# Editing a nanobody against a DUF943 protein

The target is a putative membrane protein (DUF943) from Frateuria aurantia, possibly a single domain of it: MTTIIAPIIQSKTVTIIDTHQAGSFGDIIVNHLPWTDDGKISWWMHHRDEISEKYKIPHRDENGIYHVMIWSFGDGYKEEDDKDRLCFEDMTATQRCIEKNALLLISSSRNRGLVIESRGASYRIEADGSATRLRNL

The starting binder is a nanobody: QVKLQESGGGLVQPGESLTLSCAVSVRRFFIYALGWYRQAPGKQREMVASITSLGVTNYLDSVKGRFTVSRDNTKNTVKLQMNSLKPEDTAIYYCNAYVRVSDILRNYWGQGTQVTVSS

In silico complex, binder last:
């Protein structure tokens, strides 16, 4: 009975494993996110103030622009390989890279406002918090 | 350290198809977007198609429905499928990568590949 309860509960709970930031670029590493775009957007919108307070992500540049990428932790930190891994230069360990499994991109700019991208779709977050799917151009 | 190499250009007849390919090496850096630009003689370079790291695509209006951009994460390639080619598509086509390097976004460009559609 433990397997049915414990794995299902843990697999649905989002845990922030680690964060990294360079200027106005933030990286948040999680165990998973909800599977749907609505679930991912809702999670970010619900937790963004807590994340900002705890991790100081996002940080706006002089033009008010920022980017935050949320990554799957997957099998964890690994050594740099020849091809594909994302490596974090603020880490001194040799195992400082993850697979490039991006889950969600949150960005803010003056001309587009707050935009969230997931799985081939992008959404503008309106002032009332609702998400409007942007047409692929 | 960042390298982009295009291939697949050539001379074709109107209505024919070409597939451009770009081999991309950025190693440990994060690619925000990959894309294709083109420049015809006497004209400004213009964006043709782009694809973001989350797979969001964008197209120049005049190629929409005819061209398709895609990326293959296992081979670190970006491709442009160009169907129903017209003489006005004649240009040098450049692969572009919008790469995060530390706290800066930088554009990297390939050398270009010629596409010629006979008139």
């Amino acid at each position: 009975m433990t397997t049915i309860i414990a794995p299902i509960i843990q697999s649905k709970t989002v845990t922030i494993i680690d964060t990294h930031q360079a200027g106005s670029f933030g990286d948040i590493i999680v165990n998973h996110l909800p599977w749907t775009d609505d679930g991912k957007i809702s999670w970010w919108m619900h937790h963004r103030d807590e994340i900002s307070e705890k991790y100081k992500i996002p940080h706006r540049d002089e033009n008010g622009i920022y980017h935050v990428m949320i990554w799957s932790f997957g099998d964890g930190y690994k050594e740099e390989d020849d091809k594909d891994r994302l490596c974090f230069e603020d880490m001194t360990a040799t195992q400082r890279c993850i697979e490039k499994n991006a889950l969600l991109l949150i960005s803010s700019s003056r001309n587009r406002g707050l935009v969230i991208e997931s799985r081939g779709a992008s959404y503008r977050i309106e002032a009332d918090g609702s998400a409007t799917r942007l047409r692929n151009l | 350290q960042v390298k982009l190499q295009e291939s697949g250009g050539g001379l074709v007849q109107p209505g024919e198809s070409l597939t451009l390919s770009c081999a991309v090496s950025v190693r440990r850096f994060f690619i925000y977007a990959l894309g294709w630009y083109r420049q015809a003689p006497g004209k400004q370079r213009e964006m043709v198609a782009s694809i973001t790291s989350l797979g969001v695509t964008n197209y120049l209006d005049s190629v929409k429905g005819r061209f398709t951009v895609s990326r293959d994460n296992t081979k670190n390639t970006v491709k442009l499928q160009m169907n129903s080619l017209k003489p006005e598509d004649t240009a040098i086509y450049y692969c572009n990568a919008y790469v995060r390097v530390s706290d800066i976004l930088r554009n990297y460009w390939g050398q270009g590949t010629q596409v010629t559609v006979s008139s």

The nanobody's three binding loops meet a site built from strands and loops. CDR1 reaches target Met69, Trp71 and an acidic stretch around Glu80, CDR2 lies against target Glu117, and CDR3 covers target Phe25. Numbering is sequential along each chain, with no antibody scheme.

All structures and binding changes here are computed, and none has been measured. Each candidate carries edits to the parent sequence, the best binder so far, and replaces it only by improving on it.

## Candidate 1

Binder Phe30 packs against target Met69 and Trp71, while binder Ser102 grazes target Ala22 and Phe25. What do p.Phe30Ser and p.Ser102Gly do?

Prediction: The modelled interaction gets much weaker, with no reliable binding pose. Lost hydrophobic packing may matter in this sequence, but either edit could be responsible.

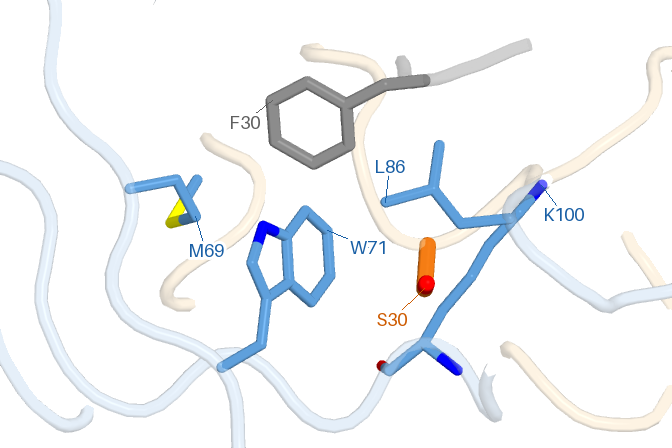
p.Phe30Ser overlaid on the parent's pose near target Met69 and Trp71, with the old side chain gray, the new orange and target residues blue. In every panel, a dashed line is a polar contact in that particular model; the description keeps to bonds found in a majority of the models.

## Candidate 2

Binder Ile104 only brushes target Phe25. What if p.Phe30Ser, again replacing the ring beside target Trp71, comes with p.Ile104Thr?

Prediction: Computed binding goes down sharply, and the pose is again uncertain. Suspicion falls on the shared edit.

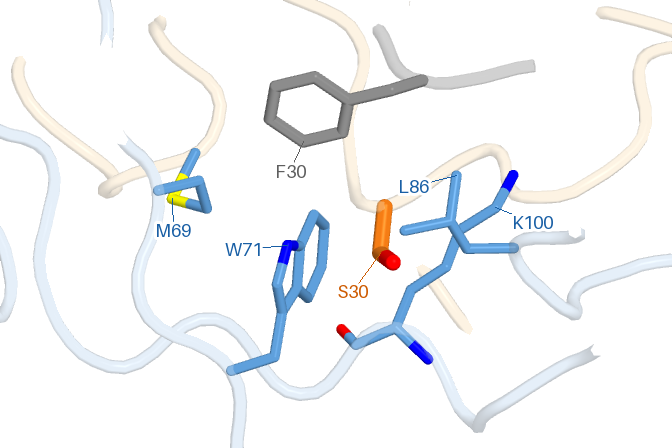
p.Phe30Ser overlaid on the parent's pose near target Met69 and Trp71.

## Candidate 3

How do p.Ser102Gly and p.Ile104Thr fare together, at two positions skimming target Phe25?

Prediction: The pair is predicted to be neutral, so the parent sequence stays. Both light contacts persist. This points to p.Phe30Ser as the cause of the earlier losses, at least in the starting sequence.

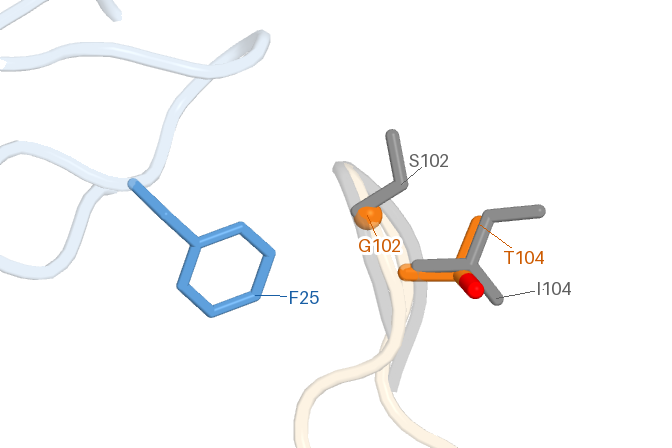
p.Ser102Gly and p.Ile104Thr beside target Phe25.

## Candidate 4

Binder Tyr59 grazes target Leu137, and binder Leu105 rests on target Phe25. What follows from p.Tyr59Phe and p.Leu105Gln?

Prediction: This is expected to be a much weaker binder, without a dependable pose. Polar glutamine may suit the aromatic ring poorly, though neither edit is tested alone.

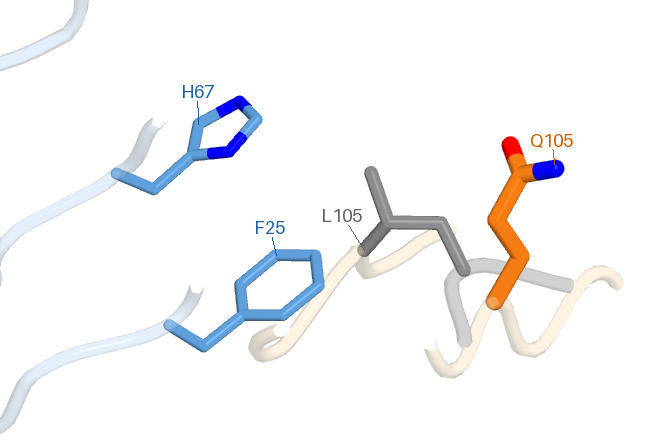
p.Leu105Gln overlaid on the parent's pose near target Phe25 and His67.

## Candidate 5

Binder Tyr98 and Arg106 make no lasting target contact. How does binding respond to p.Tyr98Phe and p.Arg106Gly?

Prediction: The edits are predicted to destabilize the complex severely, leaving no trustworthy pose. Contacts do not explain this; CDR3's shape might be disturbed.

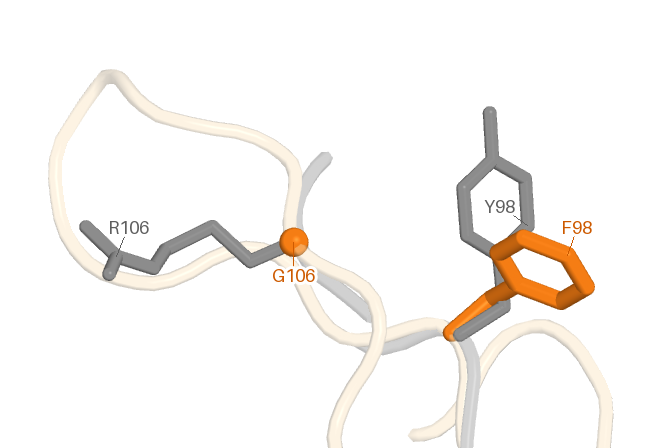
p.Tyr98Phe and p.Arg106Gly overlaid on the parent's pose, with no target residue close enough to draw.

## Candidate 6

Binder Phe29 hydrogen-bonds through its backbone to target Lys100, and binder Phe30 lies on target Met69 and Trp71. What about p.Phe29Gln with p.Phe30Met?

Prediction: The modelled interaction gets stronger, and this becomes the parent sequence. Both positions keep their contacts, consistent with backbone bonds tolerating new side chains and methionine remaining hydrophobic. Binder Arg100 gains a hydrogen bond to target Phe25's backbone, while binder Arg27 loses one to target Lys100. Neither edit can take sole credit.

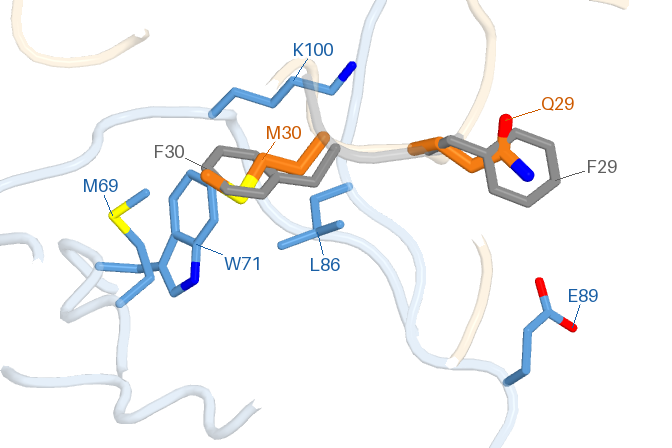
p.Phe29Gln and p.Phe30Met near target Met69, Trp71 and Lys100.

## Candidate 7

Binder Arg28 forms salt bridges with target Glu80 and Glu89, and binder Tyr32 contacts target His67 and Leu105. What happens with p.Arg28Tyr and p.Tyr32Asn?

Prediction: Computed binding goes down steeply, and no convincing pose emerges. Losing a complementary charge, an aromatic ring or both could explain it.

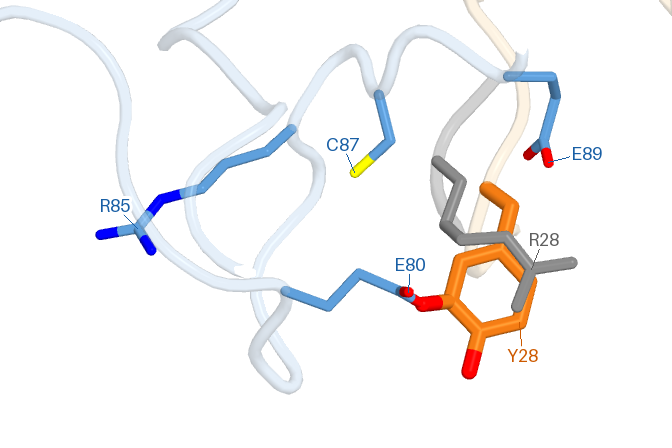
p.Arg28Tyr near target Glu80, Cys87 and Glu89.

## Candidate 8

Binder Arg27 pairs with target Glu80; binder Arg100 pairs with target Asp27 and lies against target Phe25. How do p.Arg27Lys and p.Arg100Tyr compare?

Prediction: They are predicted to be strongly deleterious, with the pose unresolved. Lysine keeps its charge but tyrosine cannot form a salt bridge, making position 100 the likelier culprit.

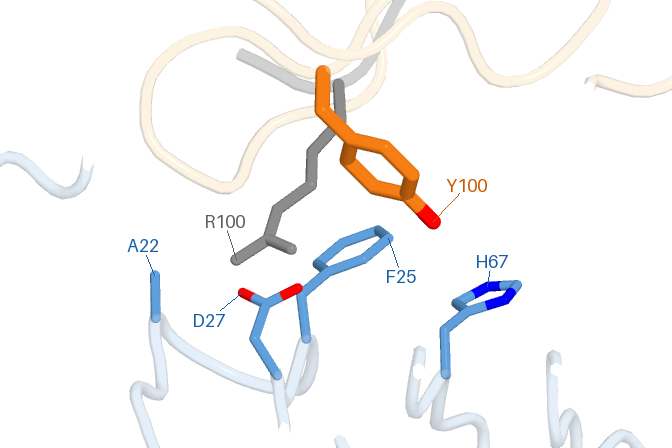
p.Arg100Tyr overlaid on the parent's pose near target Phe25 and Asp27.

## Candidate 9

Binder Tyr32 and Leu54 both touch target Leu105, and Leu54 also reaches target Met69, Ala102 and Glu117. What comes of p.Tyr32Arg and p.Leu54Gly?

Prediction: A far weaker binder is expected, with no settled pose. The edits probably strip packing from a largely hydrophobic patch while bringing a charge near it.

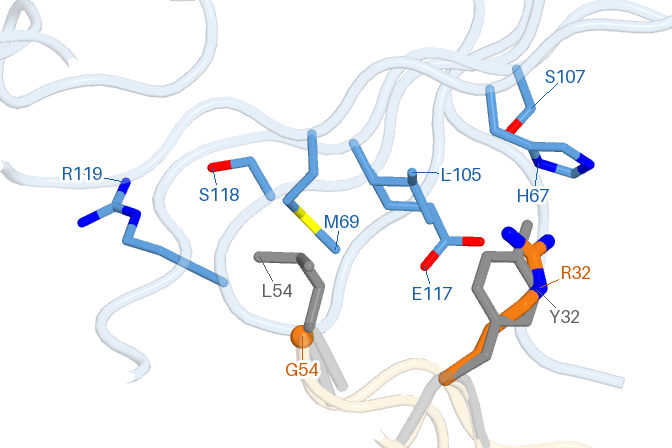
p.Tyr32Arg and p.Leu54Gly overlaid on the parent's pose near target His67, Met69 and Leu105.

## Candidate 10

Binder Ser102 skims target Ala22 and Phe25, and binder Leu105 leans on that same ring. Do p.Ser102Thr and p.Leu105Val change anything?

Prediction: The modelled interaction gets weaker. Valine still meets target Phe25, but threonine grazes only Ala22. Binder Arg100 loses its hydrogen bond to target Phe25, and binder Asn58 leaves target Leu137. Branching near the backbone may shift CDR3.

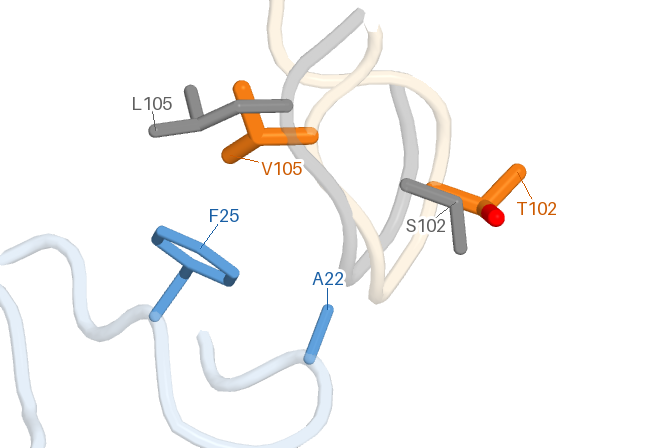
p.Ser102Thr and p.Leu105Val beside target Ala22 and Phe25.

## Candidate 11

Binder Thr52 hydrogen-bonds to target Glu117, and binder Leu54 sits among target Met69, Ala102 and Leu105. Where do p.Thr52Ser and p.Leu54Ile lead?

Prediction: Computed binding goes down heavily, and the pose becomes unreliable. The hydroxyl and hydrophobic character survive, suggesting that exact shape matters at one or both positions.

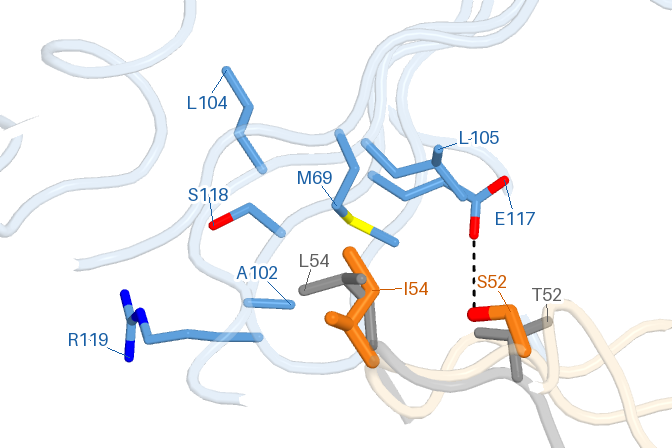
p.Thr52Ser and p.Leu54Ile near target Met69, Leu105 and Glu117.

## Candidate 12

With binder Thr52 bonded to target Glu117 and binder Ser102 grazing target Ala22 and Phe25, what do p.Thr52Val and p.Ser102Ala bring?

Prediction: The pair is predicted to destabilize the complex greatly. Valine lacks a hydroxyl and hardly reaches target Glu117, a plausible cause. Alanine grazes only target Ala22, and binder Arg100 again loses its hydrogen bond to target Phe25.

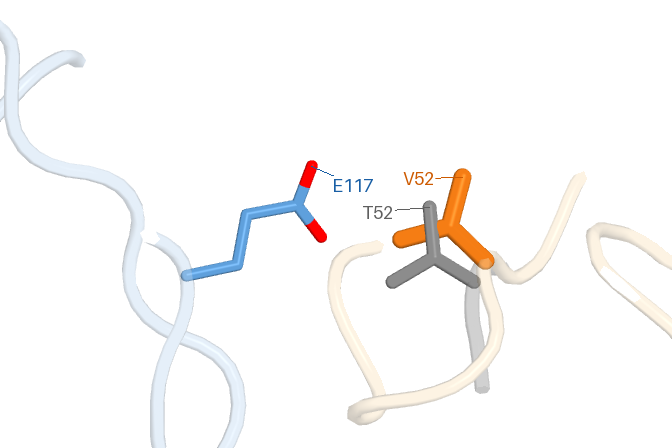
p.Thr52Val beside target Glu117.

## Candidate 13

Binder Met30 covers target Met69 and Trp71, and binder Ile104 brushes target Phe25. What is the effect of p.Met30Ser with p.Ile104Thr?

Prediction: The modelled interaction gets much stronger, giving a new parent sequence. Ser30 packs against target Trp71 alone, and Thr104 still brushes target Phe25. Binder Ser25 gains a hydrogen bond to target Asp84, as does binder Val26's backbone to target Lys100. A smaller residue may let CDR1 settle differently.

This sequence differs from candidate 2 only in having Gln29 for Phe29, so the serine and threonine pair depends on that neighbour.

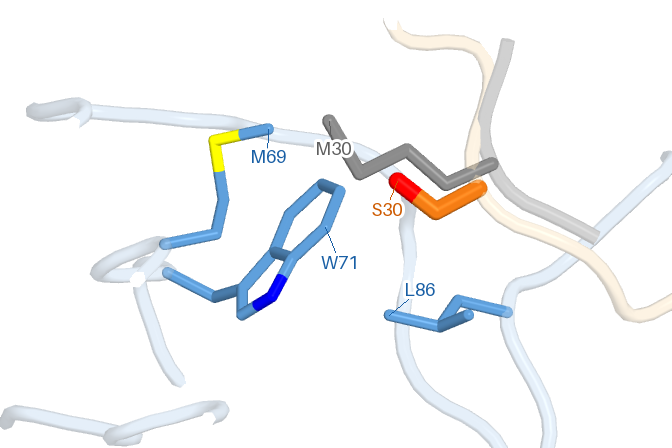
p.Met30Ser near target Met69, Trp71 and Leu86.

## Candidate 14

Binder Ser30 touches target Trp71, and binder Ser53 just reaches target Met69. How do p.Ser30Phe and p.Ser53Gly perform?

Prediction: This is expected to be a weaker binder. Phenylalanine adds packing against target Met69 and Ala102, while glycine makes no lasting contact. The new hydrogen bonds from binder Ser25 and Val26 vanish. Although others form, bulk may be displacing CDR1.

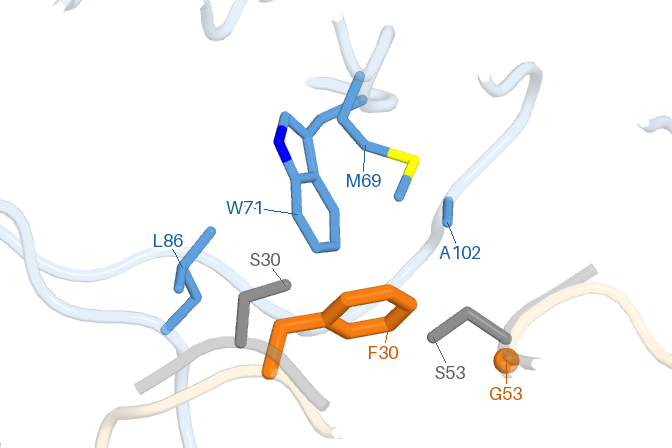
p.Ser30Phe and p.Ser53Gly near target Met69, Trp71 and Ala102.

## Candidate 15

Binder Tyr32 contacts target Phe25, His67, Met69 and Leu105, and binder Asp103 meets target Ala22. What results from p.Tyr32Trp and p.Asp103Arg?

Prediction: Computed binding goes down. Tryptophan loses target Met69, while arginine adds target Gly23. The larger ring may fit less well, but the charge reversal could also contribute.

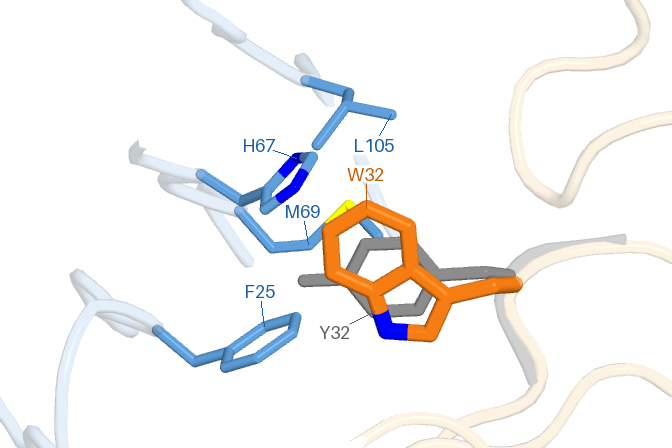
p.Tyr32Trp among target Phe25, His67, Met69 and Leu105.

## Candidate 16

Binder Arg27 hydrogen-bonds to target Asp81's backbone, and binder Ser30 rests on target Trp71. What about p.Arg27Tyr and p.Ser30Leu?

Prediction: They are predicted to be highly deleterious. Both contacts survive, and tyrosine packs against target Glu80 and Asp81. However, binder Ser25 and Val26 lose their hydrogen bonds, and binder Arg28 approaches the like-charged target Arg96. CDR1 seems to sit less favorably.

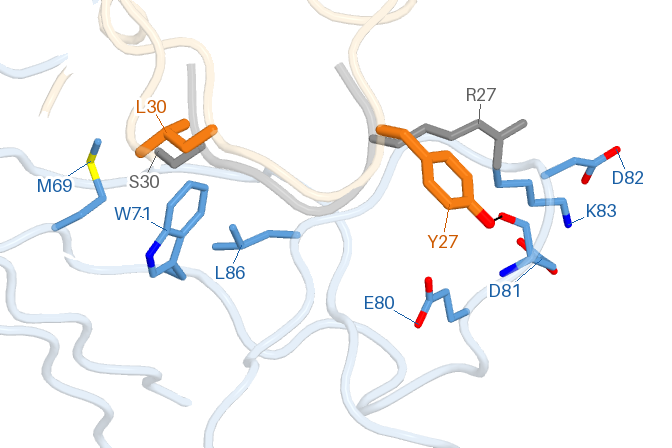
p.Arg27Tyr and p.Ser30Leu near target Trp71, Glu80 and Asp81.

## Candidate 17

Binder Arg28 bridges target Glu80 and Glu89, while binder Tyr32 lies among target Phe25, His67, Met69 and Leu105. What do p.Arg28Phe and p.Tyr32Phe do?

Prediction: The modelled interaction gets weaker. Phe28 still packs against target Glu80 and Cys87, but the salt bridges and a backbone bond to target Arg85 disappear. Phe32 loses target Met69. The missing charge is a likely contributor.

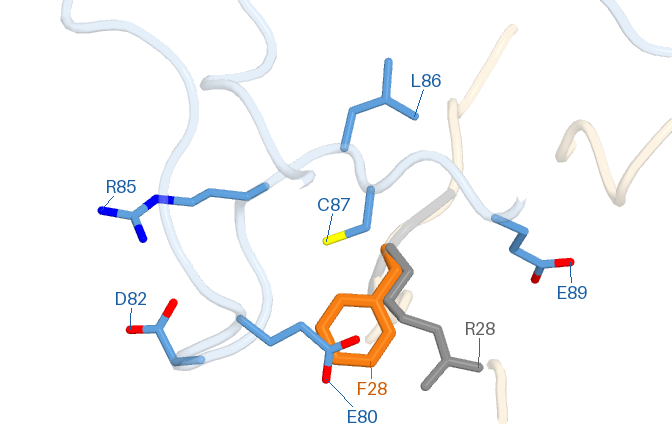
p.Arg28Phe near target Glu80, Cys87 and Glu89.

## What this target wants

The best design is candidate 13, carrying p.Phe29Gln, p.Phe30Ser and p.Ile104Thr relative to the start: QVKLQESGGGLVQPGESLTLSCAVSVRRQSIYALGWYRQAPGKQREMVASITSLGVTNYLDSVKGRFTVSRDNTKNTVKLQMNSLKPEDTAIYYCNAYVRVSDTLRNYWGQGTQVTVSS

It is expected to be a much stronger binder than the starting nanobody, and its interface is modelled with confidence.

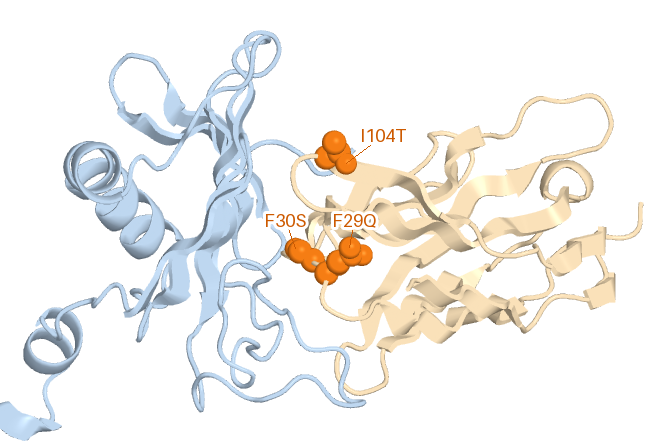
The final complex, with the target pale blue, the binder pale orange and changed side chains as orange spheres.

The predictions favor positive charge facing the target's acids: binder Arg28 at target Glu80 and Glu89, and binder Arg100 at target Asp27. They favor binder Tyr32 and Leu54 on the hydrophobic patch around target Leu105, binder Leu105 on target Phe25, and binder Thr52's hydroxyl at target Glu117. Beside target Trp71, they favor small Ser30 in the company of Gln29, with CDR1 hydrogen-bonded to target Asp84 and Lys100.

They disfavor removing those charges, reshaping those leucines, combining Ser30 with Phe29, and restoring bulk at position 30 in the final design. Because edits come in pairs, most single-position preferences remain inferences.